Scientist: I want to understand what makes a small helical binder suit one particular protein, the Activator of Hsp90 ATPase homologue 1/2-like C-terminal domain-containing protein from Acidobacteriota. The site looks awkward: greasy strand residues sit beside charged ones, so a binder needs oily side chains and well-placed charges close together. Here are the sequences.

Target: MCKTITQKVRFRAAPSAVYDLLVSATDEIGRRFRMGEGSGIVVDLAPATRVVRAWREADYPEGVFSMAAFTLRPTETGAELTLTHRGVPKALIPRTEERWRRDYWEPMKRTLTAAASG

Starting binder, 93 residues: MKEEHRKQLRLYWEVFFVLIIIYVEHRKNGLTREEIRKKFKKAKKKYKKKNPKALEFIDKLEKVLVKKGPDSKARALEVLEDLLDFIQEEEEQ

Colleague: Two binder helices do the work. Helix 1 lays W13, F17, I20, Y23 and V24 over the target's I29, G30, V43, V64 and F65, while R27 pairs with the target's D44. Helix 4 sets L77, L80 and L84 against the target's V52, S66 and M67, with E81 and D85 facing its R86. Bear in mind that the structures are modelled, and each effect on binding is computed from how a structure prediction model rated the interface, not measured.

Scientist: Start with helix 4. Tell me plainly whether K73R helps or harms the binder's binding.

Colleague: Neither, really, as predicted; the parent sequence stays. K73 only grazes the target's D44, and R73 does much the same, also reaching A46. Both side chains are positively charged, so the swap probably changes little at this edge.

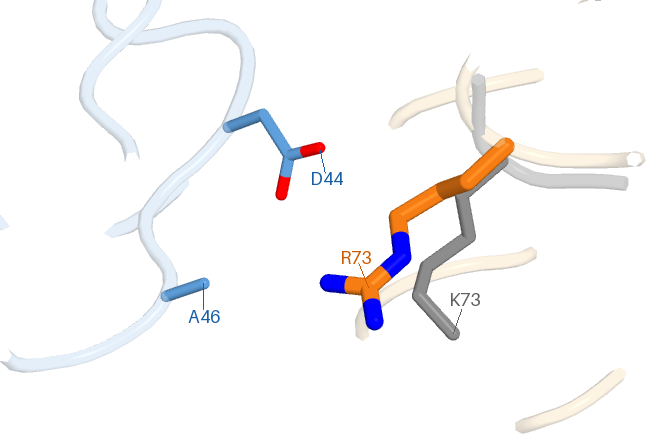
K73R in close-up, with the old side chain gray, the new one orange, and the target's D44 and A46 blue. Throughout, dashed lines are the polar contacts of just the one model drawn; only those that persist from model to model count as bonds in the text.

Scientist: Next, a triple mutant, V24T/K28R/K48A. Does it raise, lower, or preserve binding to the target?

Colleague: It preserves it, by the prediction, so the parent sequence is unchanged. T24 still rests on the target's I29 and G30 and adds V43. R28 swaps K28's contact with the target's I29 for a salt bridge to its E28, but sits near its R31, a like charge. Position 48 has no steady contact either way. Gains and losses may cancel, though the trio can't be separated here.

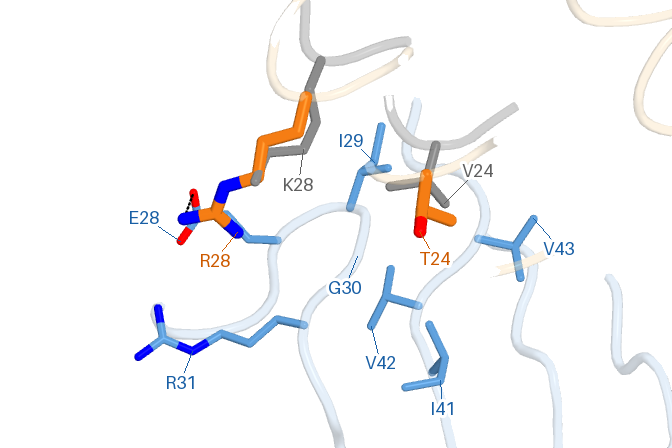
V24T and K28R in close-up, with the target's E28, I29, G30, R31, I41, V42 and V43.

Scientist: What is the expected affinity change for the L84H mutant?

Colleague: A large decrease, so the parent sequence stays. L84 lies against the target's S66 and M67. H84 keeps both, touches R86 and even hydrogen-bonds to the backbone of F65. The likely trouble is polarity: a histidine is less at home than a leucine beside an oily methionine, and the extra hydrogen bond doesn't appear to make up for it.

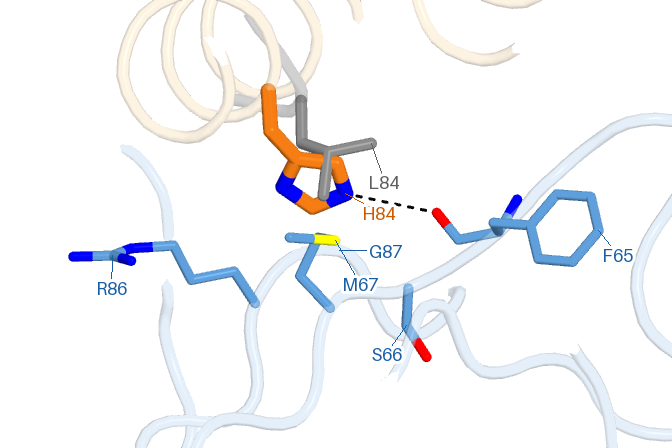
L84H in close-up, with the target's F65, S66, M67, R86 and G87.

Scientist: What happens to binding of the target when the binder carries F17P/L77A/D85N?

Colleague: Binding probably deteriorates, and by a lot. The parent sequence stays. There, F17 covers the target's F65, L77 covers its V52, and D85 forms a salt bridge with its R86. In the mutant, none of the three new residues is placed reliably against the target. Proline tends to break helices, which may contribute, but the blame can't be divided among the three changes.

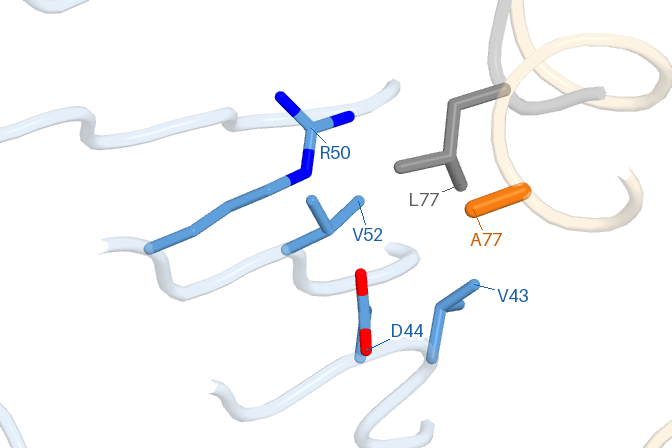
L77A in close-up, with the target's V43, D44, R50 and V52.

Scientist: Then take position 77 alone. Does L77D weaken or strengthen the binder's grip on the target?

Colleague: It weakens it severely, according to the model, so the parent sequence stays. L77 sits on the target's V52. D77 gives that up for a salt bridge with R50, and contacts to D44 from the binder's Y23 and R27 disappear as well. The inference is that a charged side chain is a poor replacement for an oily one next to a valine, even with an arginine in reach.

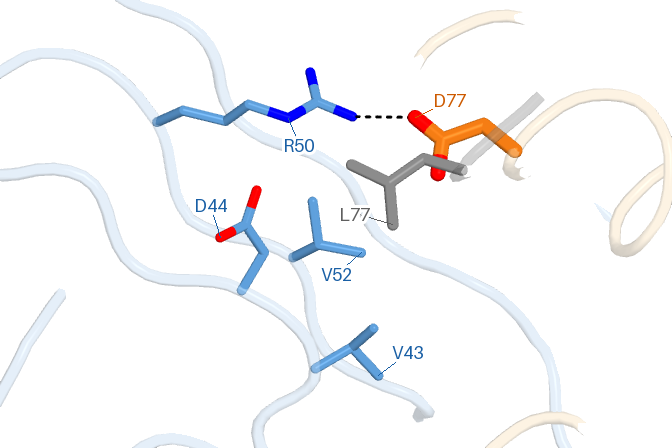
L77D in close-up, with the target's V43, D44, R50 and V52.

Scientist: Further along helix 4, how does predicted affinity respond to Q88D?

Colleague: Predicted affinity rises, and D88 goes into the parent sequence. Q88 touches the target's G87 and hydrogen-bonds to the backbone of V88. D88 drops both and forms a salt bridge with K3. Opposite charges attract, so an acid plausibly suits this lysine better than a neutral amide does.

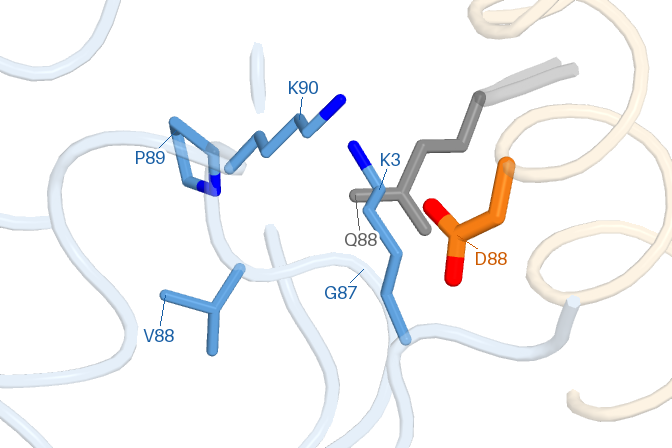
Q88D in close-up, with the target's K3, G87, V88, P89 and K90.

Scientist: With D88 in place, does F17L help or harm the binder's binding?

Colleague: It helps, as predicted, and L17 joins the parent sequence. F17 touches the target's I41 and F65, whereas L17 keeps only F65. Elsewhere, the binder's I20 now reaches A54 and its K28 pairs with E28. Perhaps the smaller oily side chain lets its neighbours settle better, but the contacts at position 17 alone don't explain the gain.

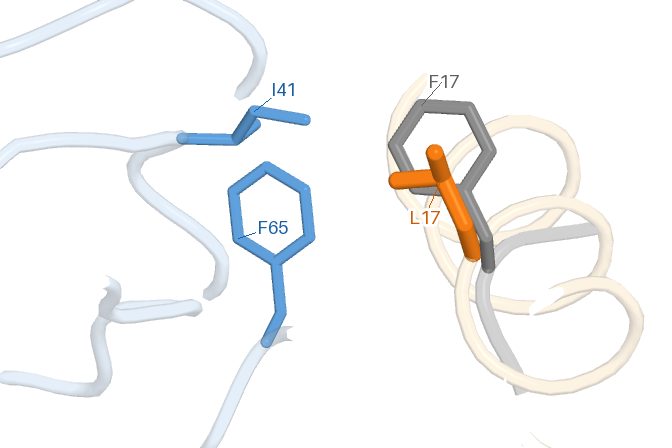
F17L in close-up, with the target's I41 and F65.

Scientist: Now Y23F/L55A/K73R. Is binding raised, lowered, or preserved?

Colleague: Lowered, by the prediction, though not drastically; the parent sequence stays. F23 still covers the target's V43, and position 55 has no steady contact before or after. R73 gains a salt bridge with D44 and a hydrogen bond to the backbone of L45, but comes close to R50, another positive charge. That crowding may cost something, yet K73R made no real difference in the starting design, so the cause stays open.

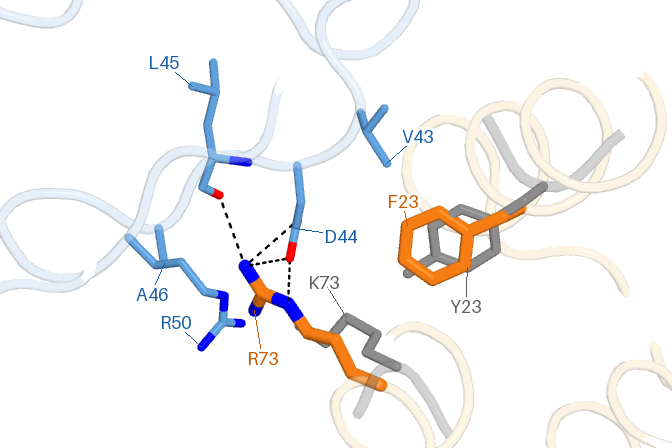
K73R and Y23F in close-up, with the target's V43, D44, L45, A46 and R50.

Scientist: What affinity change is expected for D88Q, which puts the original glutamine back?

Colleague: A large decrease, so the parent sequence keeps D88. In this parent sequence, D88 makes only light contact with the target's K3 and G87. Q88 looks busier, meeting C2 and G87 and hydrogen-bonding to the backbone of V88, yet it scores far lower. Together with the gain from Q88D, this suggests that negative charge near the lysine matters more than the number of contacts.

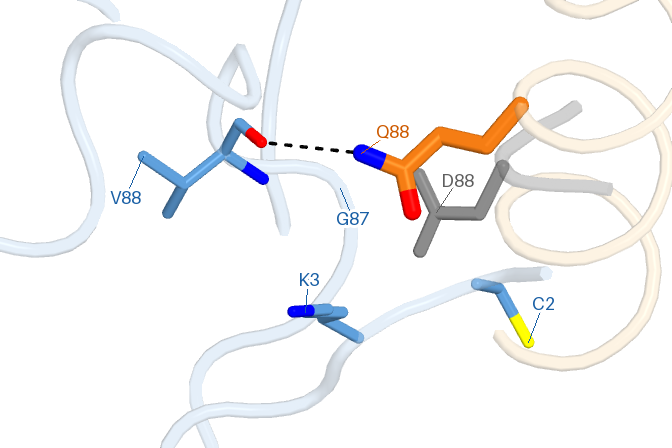
D88Q in close-up, with the target's C2, K3, G87 and V88.

Scientist: Near the end of the same helix, what happens to binding when the binder carries E92D?

Colleague: Binding probably stays level, and the parent sequence is unchanged. E92 forms salt bridges with the target's K3 and K90. D92 keeps the one to K90 but loses K3. Since the negative charge remains, the shorter side chain seems to be tolerated.

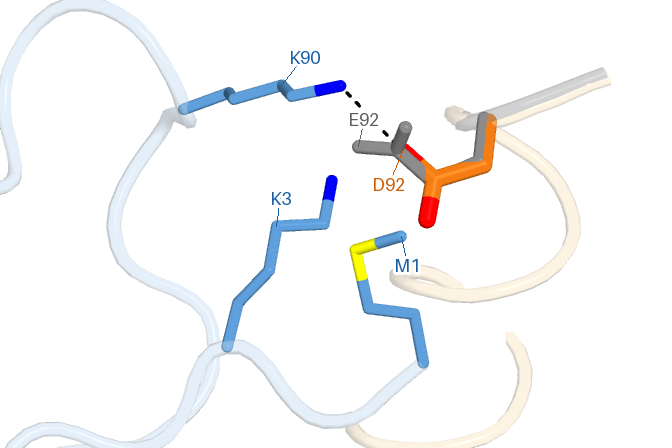
E92D in close-up, with the target's M1, K3 and K90.

Scientist: Does Y23A/V24I/L84I weaken or strengthen the grip on the target?

Colleague: It weakens it greatly in the model, so the parent sequence stays. A23 loses the contact that Y23 makes with the target's V43. I24 holds on to I29 and G30 but gives up I41 and V43. I84 still meets M67 and R86 but leaves G87. Trimming Y23 to a tiny alanine removes oily surface, a plausible part of the loss, but no single change can be held responsible.

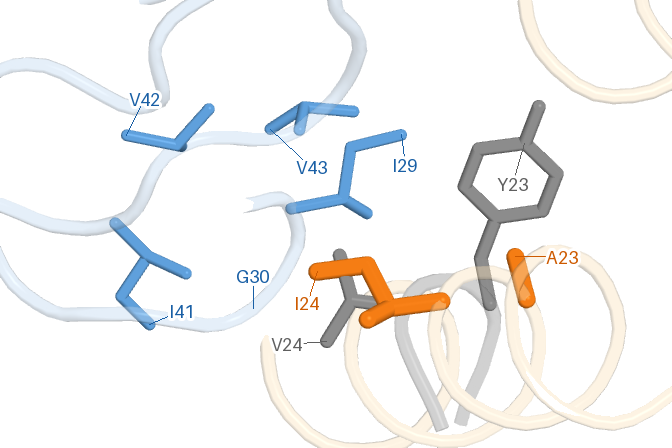
V24I and Y23A in close-up, with the target's I29, G30, I41, V42 and V43.

Scientist: Take V24T by itself, then. What change in predicted affinity follows?

Colleague: Predicted affinity holds steady, so the parent sequence is kept as it is. T24 stays against the target's I29, G30 and V43 and loses only I41, which the binder's I20 picks up instead. Valine and threonine are close in size, which probably explains why the swap is tolerated.

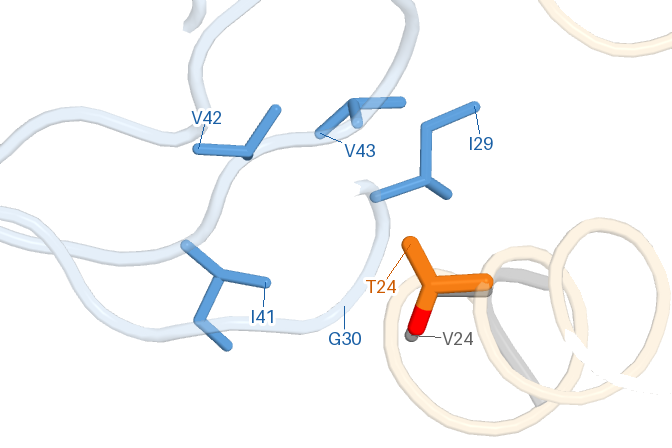
V24T in close-up, with the target's I29, G30, I41, V42 and V43.

Scientist: Does E14Q, on helix 1, help or harm?

Colleague: Neither, really, by the prediction, and the parent sequence stays. Neither E14 nor Q14 has a steady contact with the target, so losing the charge there has little to act on.

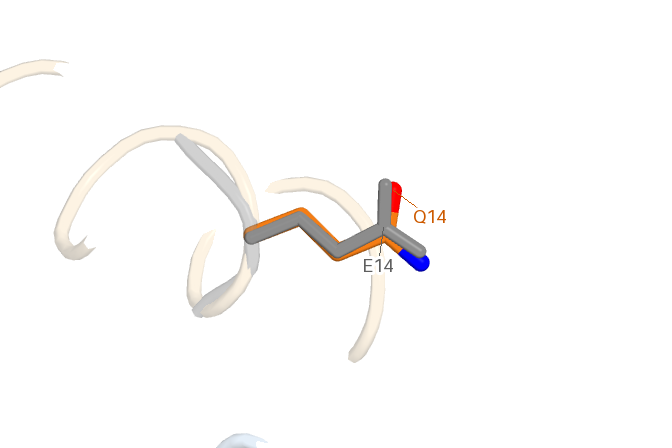
E14Q in close-up, with no target residue near enough to be drawn.

Scientist: Now W13H/V24T/E92D together. Does that raise, lower, or preserve binding?

Colleague: It raises it, as predicted, and all three changes enter the parent sequence. H13 stays against the target's V64, as W13 did. T24 keeps I29, G30 and V43, and D92 this time bridges both K3 and K90. V24T and E92D each left this same parent sequence level when made alone, so W13H, or the combination, may be what matters. W13H hasn't been tried alone, and its unchanged contact doesn't explain the gain.

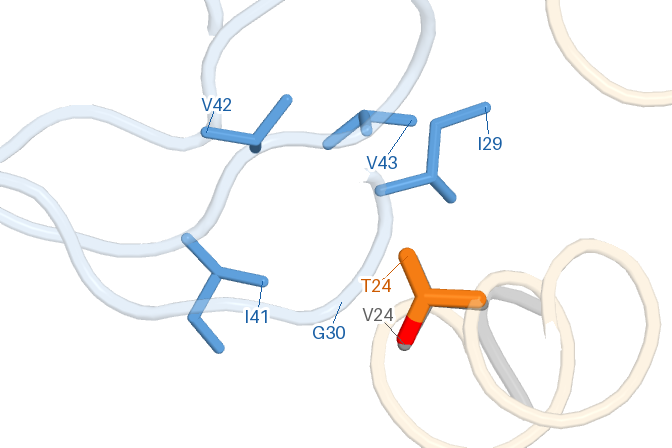
V24T in close-up, as carried by the triple mutant, with the target's I29, G30, I41, V42 and V43.

Scientist: What is the expected affinity change for L80F?

Colleague: None to speak of, so L80 stays in the parent sequence. Both L80 and F80 lie against the target's M67. Both are oily, and this spot seems to accept either shape, even though the binder's I20 loses its touch on A54.

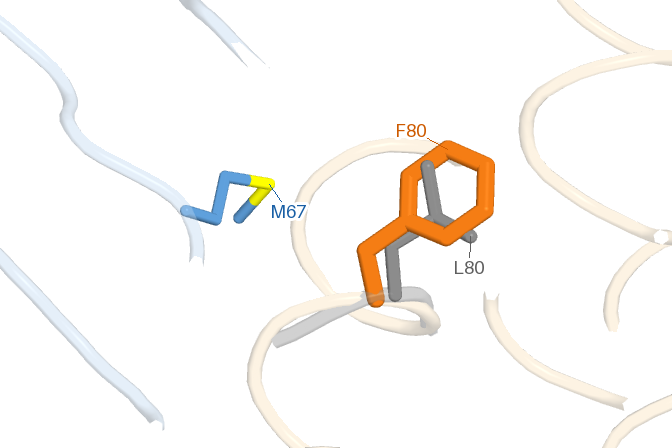
L80F in close-up, with the target's M67.

Scientist: What about K28E, which reverses a charge on helix 1?

Colleague: Binding probably stays level, so the parent sequence keeps K28. K28 brushes the target's E28 and I29, while the new E28 on the binder brushes I29 and G30. With contact this light, the charge may have little influence. Elsewhere, the binder's E81 picks up a salt bridge with R50, which could also offset a loss.

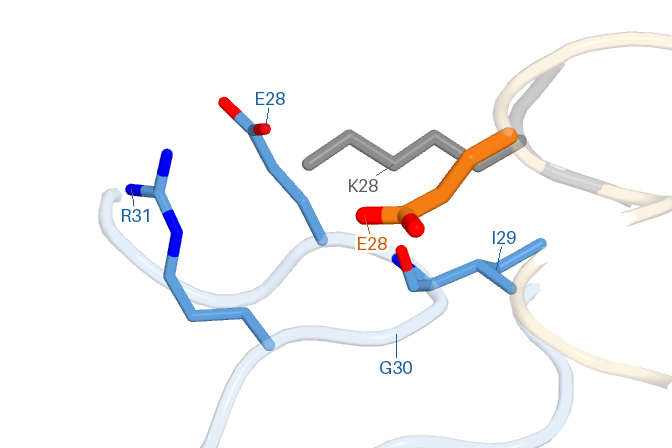
K28E in close-up, with the target's E28, I29, G30 and R31.

Scientist: Does E81Q weaken or strengthen the grip?

Colleague: Neither; the modelled grip is essentially unchanged, and the parent sequence keeps E81. Q81 still touches the target's M67 and R86 but lacks the charge for E81's salt bridge with R86. Perhaps the binder's D85, which can also pair with that arginine, covers for it.

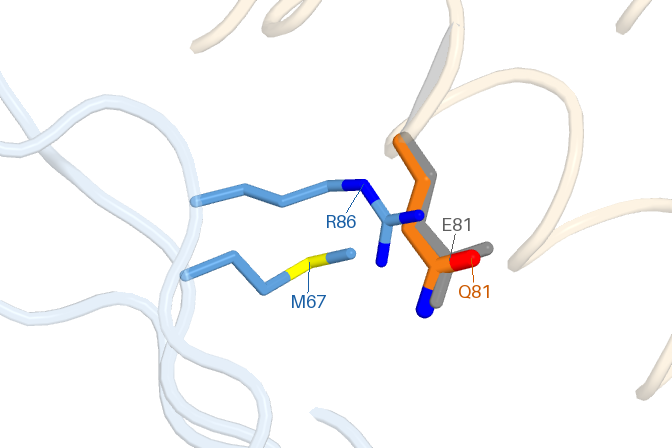
E81Q in close-up, with the target's M67 and R86.

Scientist: And how does predicted affinity respond to L17Y?

Colleague: Predicted affinity holds steady, and L17 stays in the parent sequence. L17 covers the target's F65. Y17 covers F65 and I41 and hydrogen-bonds to R32. Those additions bring no predicted gain, perhaps because leucine already meets the oily need here.

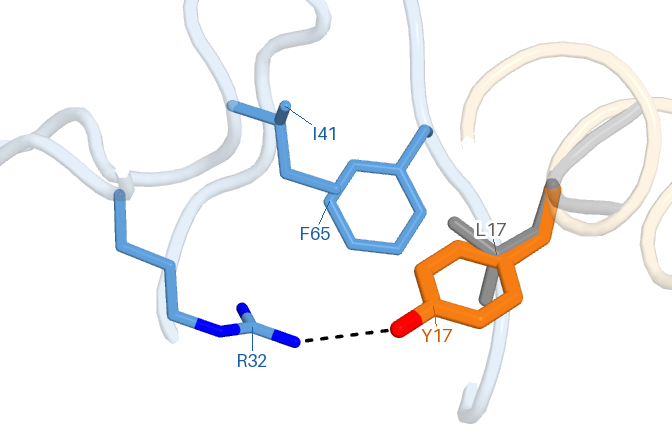
L17Y in close-up, with the target's R32, I41 and F65.

Scientist: So which sequence comes out best overall?

Colleague: The parent sequence as it now stands, with W13H/F17L/V24T/Q88D/E92D relative to the start. It is predicted to bind far better than the starting design, though whether it really binds is unknown.

Best design: MKEEHRKQLRLYHEVFLVLIIIYTEHRKNGLTREEIRKKFKKAKKKYKKKNPKALEFIDKLEKVLVKKGPDSKARALEVLEDLLDFIDEEEDQ

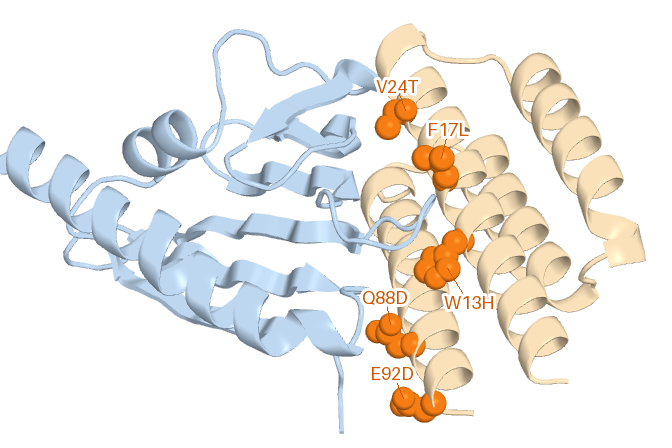
The whole complex, with the target pale blue, the binder pale orange, and the side chains that differ from the start shown as orange spheres.

Scientist: What, then, does this target want from a binder?

Colleague: The predictions favor an oily core with acids at one end. On helix 4, keep leucine at 77 and 84, facing the target's V52 and M67: aspartate at 77 and histidine at 84 each cost a lot on their own. Position 80 also faces M67 and takes leucine or phenylalanine. At 88, choose aspartate over glutamine, near K3; at 92, either acid serves beside K3 and K90.

On helix 1, position 17 wants an oily side chain against F65. Leucine is predicted to beat phenylalanine, and tyrosine matches leucine. Position 24 accepts valine or threonine. Keeping Y23 against V43 looks prudent, but its replacements were only tried alongside other changes. The same doubt covers histidine at 13, proline at 17 and the loss of D85.

Positions 14, 28 and 81 look forgiving, since changing the charge there makes little predicted difference. R27, which pairs with D44, was never varied, so its worth is untested. Above all, avoid trading a buried oily contact for a new polar one: at 77 and 84, an added salt bridge or hydrogen bond doesn't rescue the prediction.